# Side-chain preferences at a minibinder interface with NusB

NusB is a bacterial transcription antitermination protein. The site considered here is a largely helical surface with adjoining loops, where aromatic and aliphatic side chains lie among charged ones.

Target sequence: MTARNKARAAARLAAVQALYQHDMEATPQASLLDEFHRHRLGMEIDEDQYAKAETAFFDDVVKGVIARRDEIDEILTGKLAEGWSLARLDKTMLQILRCGAWELMARADVPTGAAISEYVDVAHAFFEAREAKFVNGVLDSVAKAVR

Starting minibinder, 67 residues: MEIFFEILEILYEIFSENSELRYNIIFYYRVIRDVAETESDEEYAERRARRILRALLRVIIKYLRSQ

Modelled complex:
């Protein structure tokens, strides 16, 4: 895994954490981003040439999910089994799906398979294989609709 | 599940003066609390909590090795 790929993987995990915090605490977006820039993103980047790109990617995901939350949630709801709602999902799972859906919608420069695989990898930190497969299935369905 | 919160409280006590580690410990604490409050299968909840704690420990170790 290249240094840039590692920096983006860290940015994706950080975005999930930020959105989790945003939902739990209603932290204003500007304060949330500032906290992560000062305290959370520096731990994962050792080389100056990628610091700006990781920060920009993180910001893009967080801002994008917040700005388009209703659109993203509507798409996700349409991909859940009948009788399911987003409120019934694990809170961490919800943020993983939101970030993944946003990236599939907004970042045409990232290949579909790579974007999905990256969020499945994030899911493995918090869930067992069944839930990671669920992330894959939902995001694959989202990709078919938005790509 | 109580053992995981005891471990997290010890980690907080050890690392709380480091702002980056403090923020990470708080995040993983909240996630494990959510698992404890929402998962009805106790054995599954404990497996998830163990996995999540392992993820936090990797963050802490990576930070310490980068110093």
């Amino acid at each position: 895994m290249t240094a840039r790929n590692k920096a983006r993987a860290a940015a994706r995990l950080a975005a999930v954490q930020a959105l989790y915090q945003h939902d739990m605490e209603a932290t204003p977006q500007a304060s949330l981003l500032d906290e992560f820039h000062r305290h959370r993103l520096g731990m994962e980047i050792d080389e100056d040439q990628y610091a700006k790109a990781e920060t920009a990617f993180f910001d893009d995901v967080v801002k994008g999910v917040i700005a388009r939350r209703d659109e993203i949630d509507e798409i996700l709801t349409g991909k859940l089994a009948e009788g399911w709602s987003l409120a019934r999902l694990d809170k961490t799972m919800l943020q993983i799906l939101r970030c993944g859906a946003w990236e599939l919608m907004a970042r045409a420069d990232v290949p579909t398979g790579a974007a999905i695989s990256e969020y499945v990898d994030v899911a493995h930190a918090f869930f067992e294989a069944r839930e990671a497969k669920f992330v894959n299935g939902v995001l694959d369905s989202v990709a078919k609709a938005v790509r | 599940m109580e053992i995981f919160f005891e471990i997290l409280e010890i980690l907080y006590e050890i690392f709380s003066e480091n702002s980056e580690l403090r923020y990470n410990i708080i995040f993983y604490y909240r996630v494990i609390r959510d698992v404890a409050e929402t998962e009805s299968d106790e054995e599954y909840a404990e497996r998830r909590a163990r996995r999540i704690l392992r993820a936090l420990l990797r963050v802490i170790i990576k930070y310490l090795r980068s110093q």

Every structure and every judgement of binding below comes from computation rather than experiment. Each mutant is compared with the template, the best design up to that point, and its replacements are carried forward only if it improves on that template.

## The third helix and its target loop

The first mutant combines glutamate 20 to isoleucine, in the binder's second helix, with arginine 48 to methionine and arginine 51 to leucine, in its third. The set is likely very detrimental to binding. In the template, Glu20 rests against target His39 and Met43, Arg48 forms a salt bridge with target Asp90, and both arginines hydrogen-bond to the backbone around target Phe126. The mutant cannot be placed reliably, and no single replacement can be blamed.

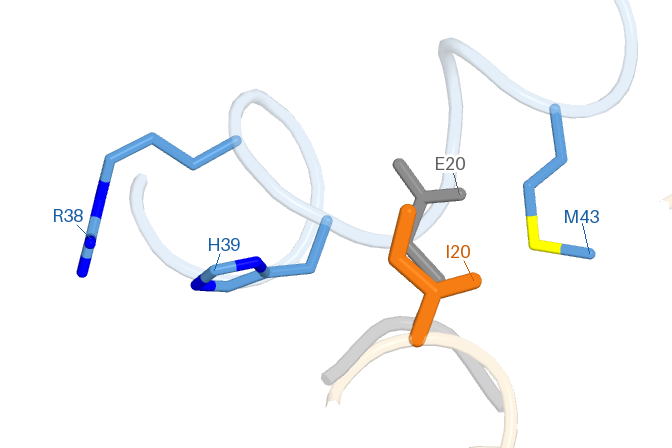
Glutamate 20 to isoleucine, overlaid on the template's pose, with the old side chain gray, the new one orange, and target Arg38, His39 and Met43 blue. Only one of the repeated predictions is pictured each time, with dashes for its possible hydrogen bonds; the discussion ignores those that don't recur across predictions.

With arginine 51 to isoleucine alone, the binder is predicted to outperform the template by a wide margin. Arginine hydrogen-bonds to the backbone of target His124 and Phe127, whereas isoleucine lies against target Phe126 and Glu128. A compact hydrophobic group appears to suit this partly aromatic patch better than a long, charged one. This mutant becomes the template.

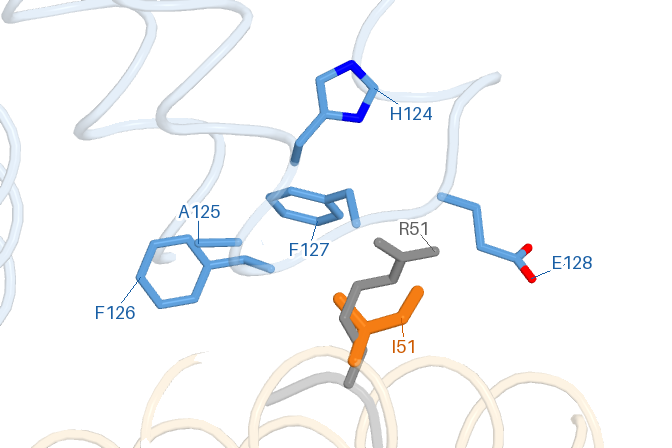
Arginine 51 to isoleucine, beside target residues His124 to Glu128.

According to the model, arginine 47 to asparagine, a helical turn away, likely diminishes binding. Arginine both touches target Glu128 and forms a salt bridge with it. The shorter, neutral asparagine offers only a hydrogen bond, probably a poor substitute.

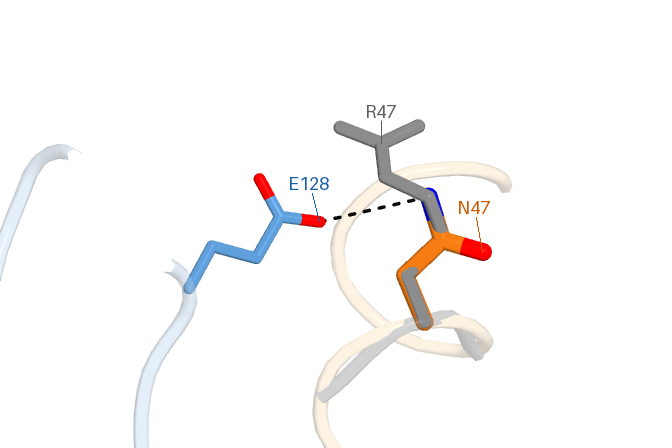
Arginine 47 to asparagine, with target Glu128.

## The aromatic centre and its surroundings

Phenylalanine 27 to threonine, in the second helix, brings a large predicted loss of affinity. The ring sits against target Gln17, Tyr20 and Phe126, of which threonine reaches only Gln17. Binder Ser19, Glu20 and Tyr28 also lose contacts, suggesting that the ring helps seat the whole helix.

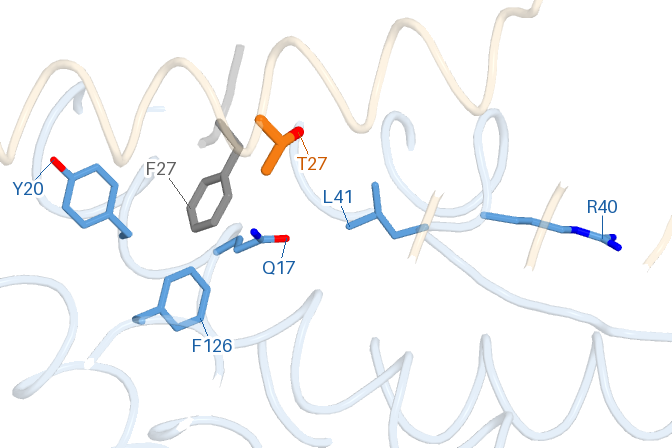
Phenylalanine 27 to threonine, among target Gln17, Tyr20 and Phe126.

The binder is next altered by aspartate 34 to histidine, isoleucine 51 to arginine and valine 59 to isoleucine, and its modelled grip loosens greatly. His34 still touches target Lys91 but lacks aspartate's salt bridge, while Ile59 makes no lasting contact. Arg51 resumes its backbone hydrogen bonds and is the likeliest cause, since it reverses a large gain.

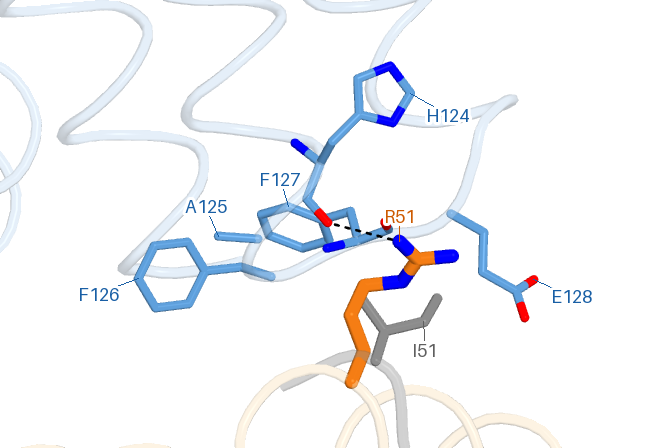
Isoleucine 51 to arginine, beside target residues His124 to Glu128.

Phenylalanine 27 to asparagine can be called a heavy loser for predicted binding. The small amide loses the ring's contacts with target Tyr20 and Phe126 and only grazes Gln17, Gln21 and Phe36. Binder Ser19 again loses its hydrogen bond to target His39. A small polar group apparently cannot fill this space.

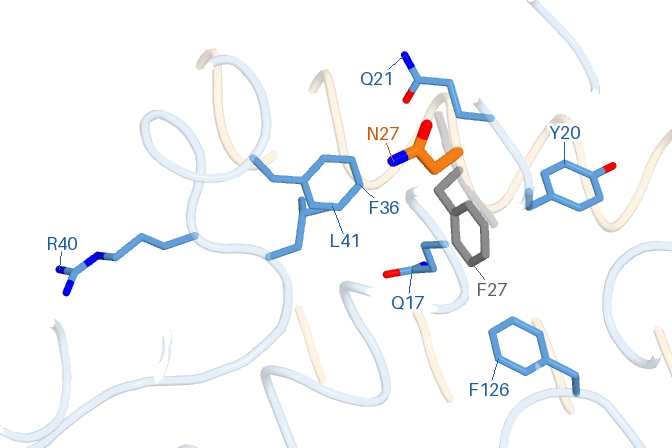
Phenylalanine 27 to asparagine, among target Gln17, Tyr20, Gln21, Phe36 and Phe126.

## The flanks of the site

Glutamate 20 to phenylalanine is likely beneficial for binding. Where glutamate lies against target His39 and Met43, the ring covers Arg40, Met43 and Glu44, and binder Lys62 also settles against that glutamate. Burying the methionine and removing a negative charge near an acidic loop may both help. The replacement joins Ile51 in the template.

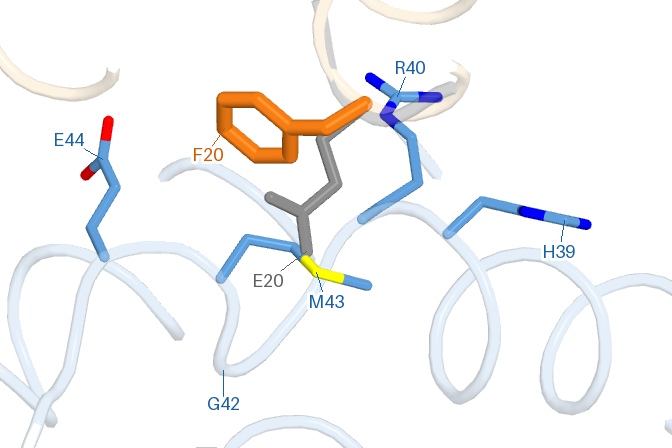
Glutamate 20 to phenylalanine, with target His39, Arg40, Met43 and Glu44.

With arginine 47 to lysine, the binder is expected to underperform the template. Lysine stays against target Glu128 but forms no salt bridge, and binder Tyr44 loses its packing with target Glu131. Positive charge alone seems insufficient, perhaps because the pairing needs arginine's reach and geometry.

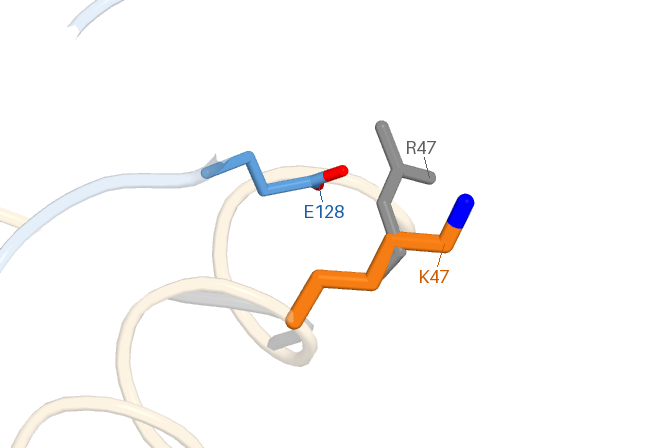
Arginine 47 to lysine, with target Glu128.

The model indicates that aspartate 34 to histidine, late in the second helix, has little effect on binding. Aspartate pairs with target Lys91 but also lies near the like charge of target Asp90. Histidine gives up both and leans on target Met24, so the gains and losses plausibly cancel. The template keeps aspartate.

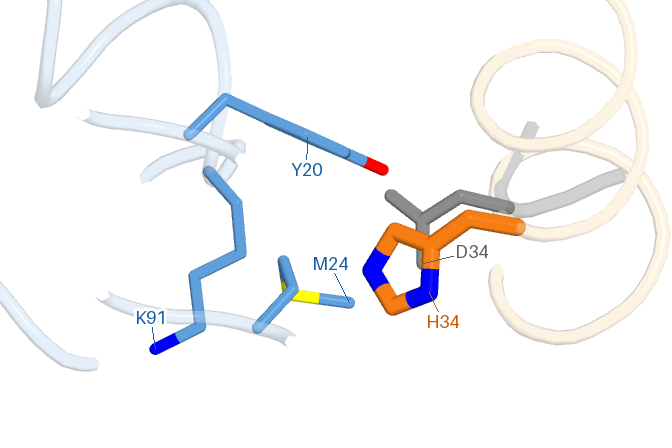
Aspartate 34 to histidine, with target Tyr20, Met24 and Lys91.

## Across the two contact helices

Phenylalanine 27 to leucine, tyrosine 44 to phenylalanine and arginine 47 to tyrosine together signal a large loss of predicted affinity. They remove the ring that meets target Tyr20 and Phe126, the hydroxyl available to target Glu131, and the charge that pairs with target Glu128. No dependable bound arrangement emerges, and their effects cannot be separated.

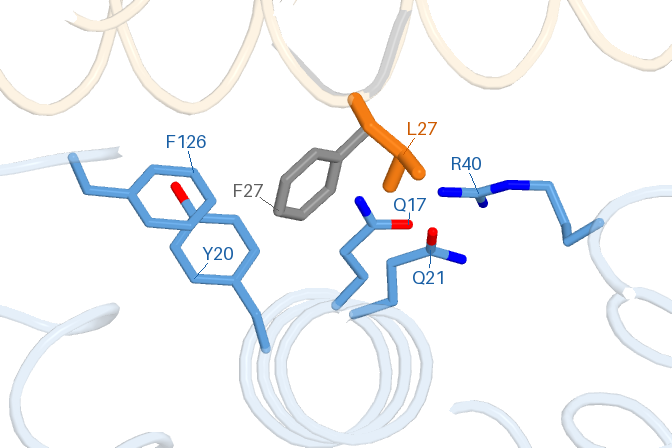
Phenylalanine 27 to leucine, overlaid on the template's pose near target Gln17, Tyr20 and Phe126.

Changing asparagine 24 to threonine leaves the computed grip about as it was. Asparagine only brushes target Gln17 and Arg40, and threonine only Arg40, so this second-helix position seems to contribute little with either residue. The replacement is not retained.

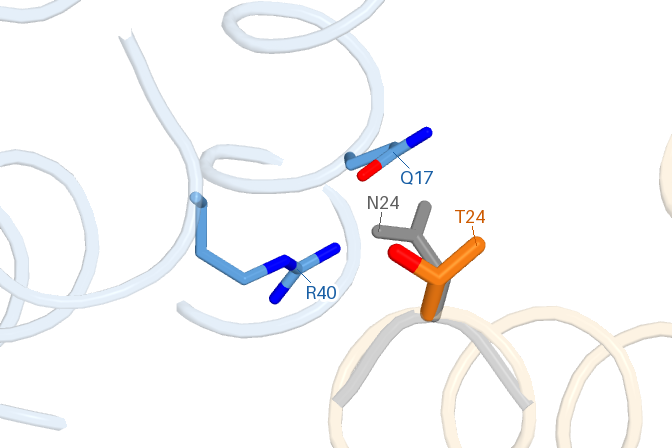
Asparagine 24 to threonine, with target Gln17 and Arg40.

The combination of phenylalanine 20 to glutamate, tyrosine 28 to phenylalanine and isoleucine 51 to arginine counts as a major setback for predicted binding. Phe28 preserves the contact with target Phe126, but Glu20 does not reach target Glu44, and Arg51 returns to backbone hydrogen bonding. Undoing two earlier gains probably explains the result, leaving the effect of Phe28 unknown.

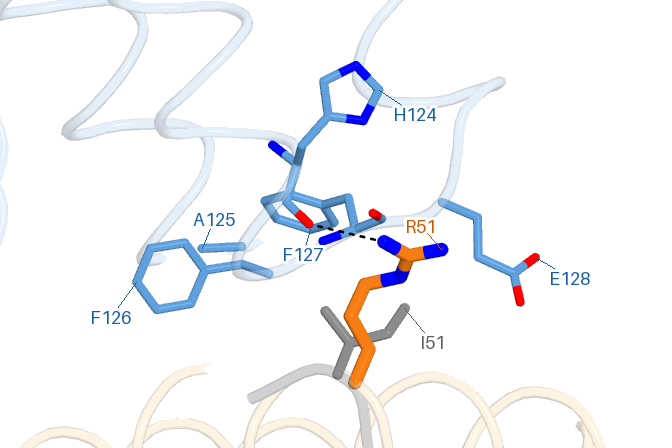
Isoleucine 51 to arginine, with target His124, Ala125, Phe126, Phe127 and Glu128.

Alanine 55 to isoleucine, in the third helix, is likely highly detrimental to binding. Both residues touch target Ala125, and binder Tyr28 even gains a hydrogen bond to target Gln17, so the contacts do not explain the loss. The branched side chain may be too bulky for so close an approach.

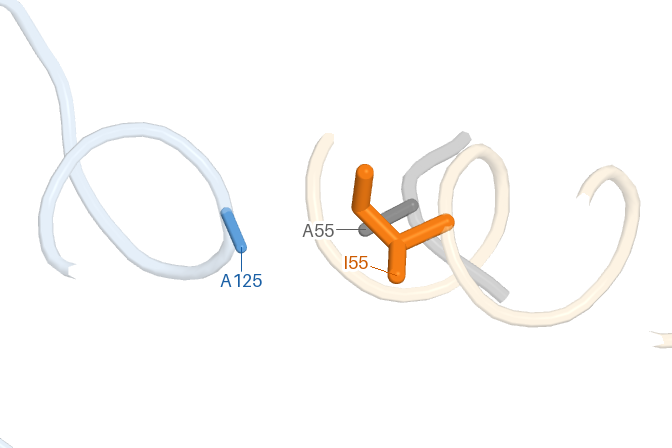
Alanine 55 to isoleucine, with target Ala125.

With glutamate 17 to glycine, tyrosine 23 to phenylalanine and isoleucine 51 to arginine, the binder is predicted to fall far below the template. Loop position 17 has no stable target contact either way, Phe23 exchanges target Arg40 for Phe36, and binder Ser19 leaves target His39. Arg51, again trading away its packing with target Phe126 and Glu128, is the main suspect, although the others may contribute.

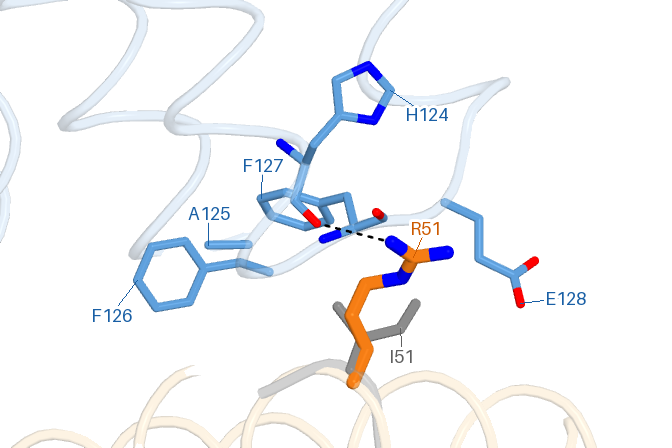
Isoleucine 51 to arginine, against the target segment from His124 to Glu128.

## Along the second helix

By the model's account, tyrosine 23 to aspartate likely makes little difference to binding. Tyrosine lies across target Glu35, His39 and Arg40, whereas aspartate packs only against Arg40 and brings a like charge near Glu35. Attraction to the arginine might compensate, but the contacts do not clearly explain this tolerance. Tyrosine stays.

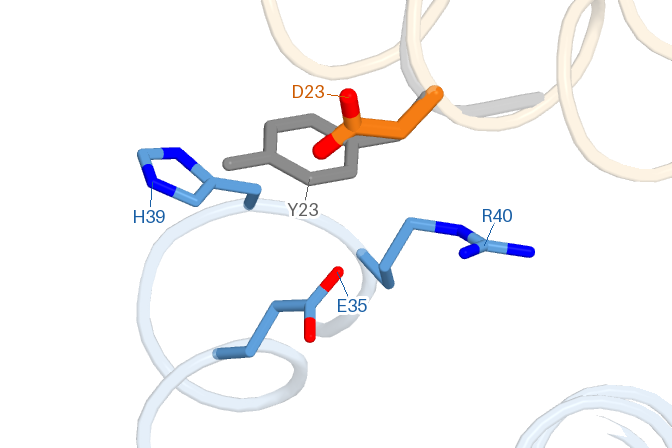
Tyrosine 23 to aspartate, with target Glu35, His39 and Arg40.

Arginine 30 to lysine, aspartate 34 to histidine and valine 59 to isoleucine together give a predicted gain in affinity. Lys30 keeps the salt bridge to target Glu25, His34 moves from target Lys91 to Met24, and Ile59, on the third helix, grazes target Leu13 as well as Glu44. Binder Phe27 gains contact with target Gln21, and binder Tyr28 a hydrogen bond to target Gln17. Histidine alone is neutral, so the gain presumably needs at least one of the other replacements. All three enter the template.

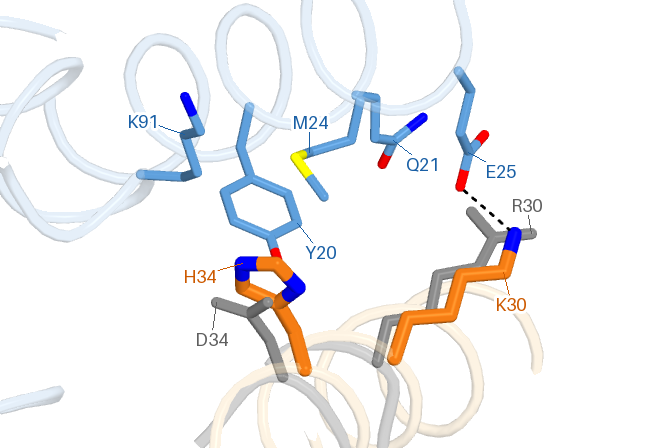
Aspartate 34 to histidine and arginine 30 to lysine, with target Met24, Glu25 and Lys91.

When this template is altered by phenylalanine 27 to threonine, its modelled grip is greatly loosened. Threonine touches target Gln17 and hydrogen-bonds to target Arg40, but this apparently cannot repay the lost packing against target Tyr20, Gln21 and Phe126.

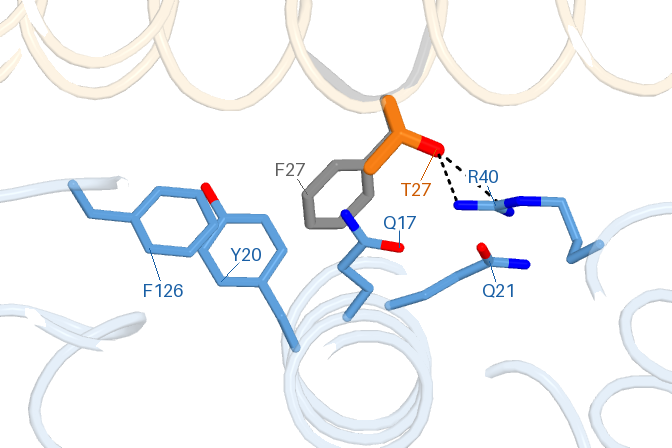
Phenylalanine 27 to threonine, among target Gln17, Tyr20, Gln21, Arg40 and Phe126.

## The interface as a whole

The best design carries Phe20, Lys30, His34, Ile51 and Ile59. Its interface is modelled with confidence, and it is predicted to bind far better than the starting design.

Final sequence: MEIFFEILEILYEIFSENSFLRYNIIFYYKVIRHVAETESDEEYAERRARIILRALLRIIIKYLRSQ

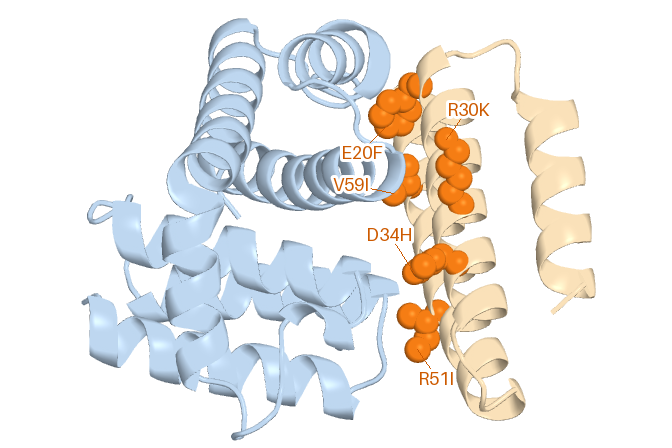
The final complex, with the target pale blue, the binder pale orange, and side chains that differ from the start as orange spheres.

The predictions favor a hydrophobic centre built around target Tyr20 and Phe126. On the binder, this means phenylalanine at position 27 and isoleucine at 51, with Tyr28, Val31 and Ile52 packed alongside and a small alanine at 55. On one flank, phenylalanine at binder position 20 is preferred to glutamate over target Met43.

Around this centre, the favored design meets the target's acidic residues with basic ones. Binder position 47 does best with arginine against target Glu128, while either arginine or lysine at 30 pairs with target Glu25. Binder Arg48 and Lys62 pair with target Asp90 and Glu44, although neither is tested alone. Binder positions 23, 24 and 34 tolerate the single replacements tried. The predictions argue against small polar residues at 27, arginine at 51 despite its hydrogen bonds, asparagine or lysine at 47, and the bulk of isoleucine at 55.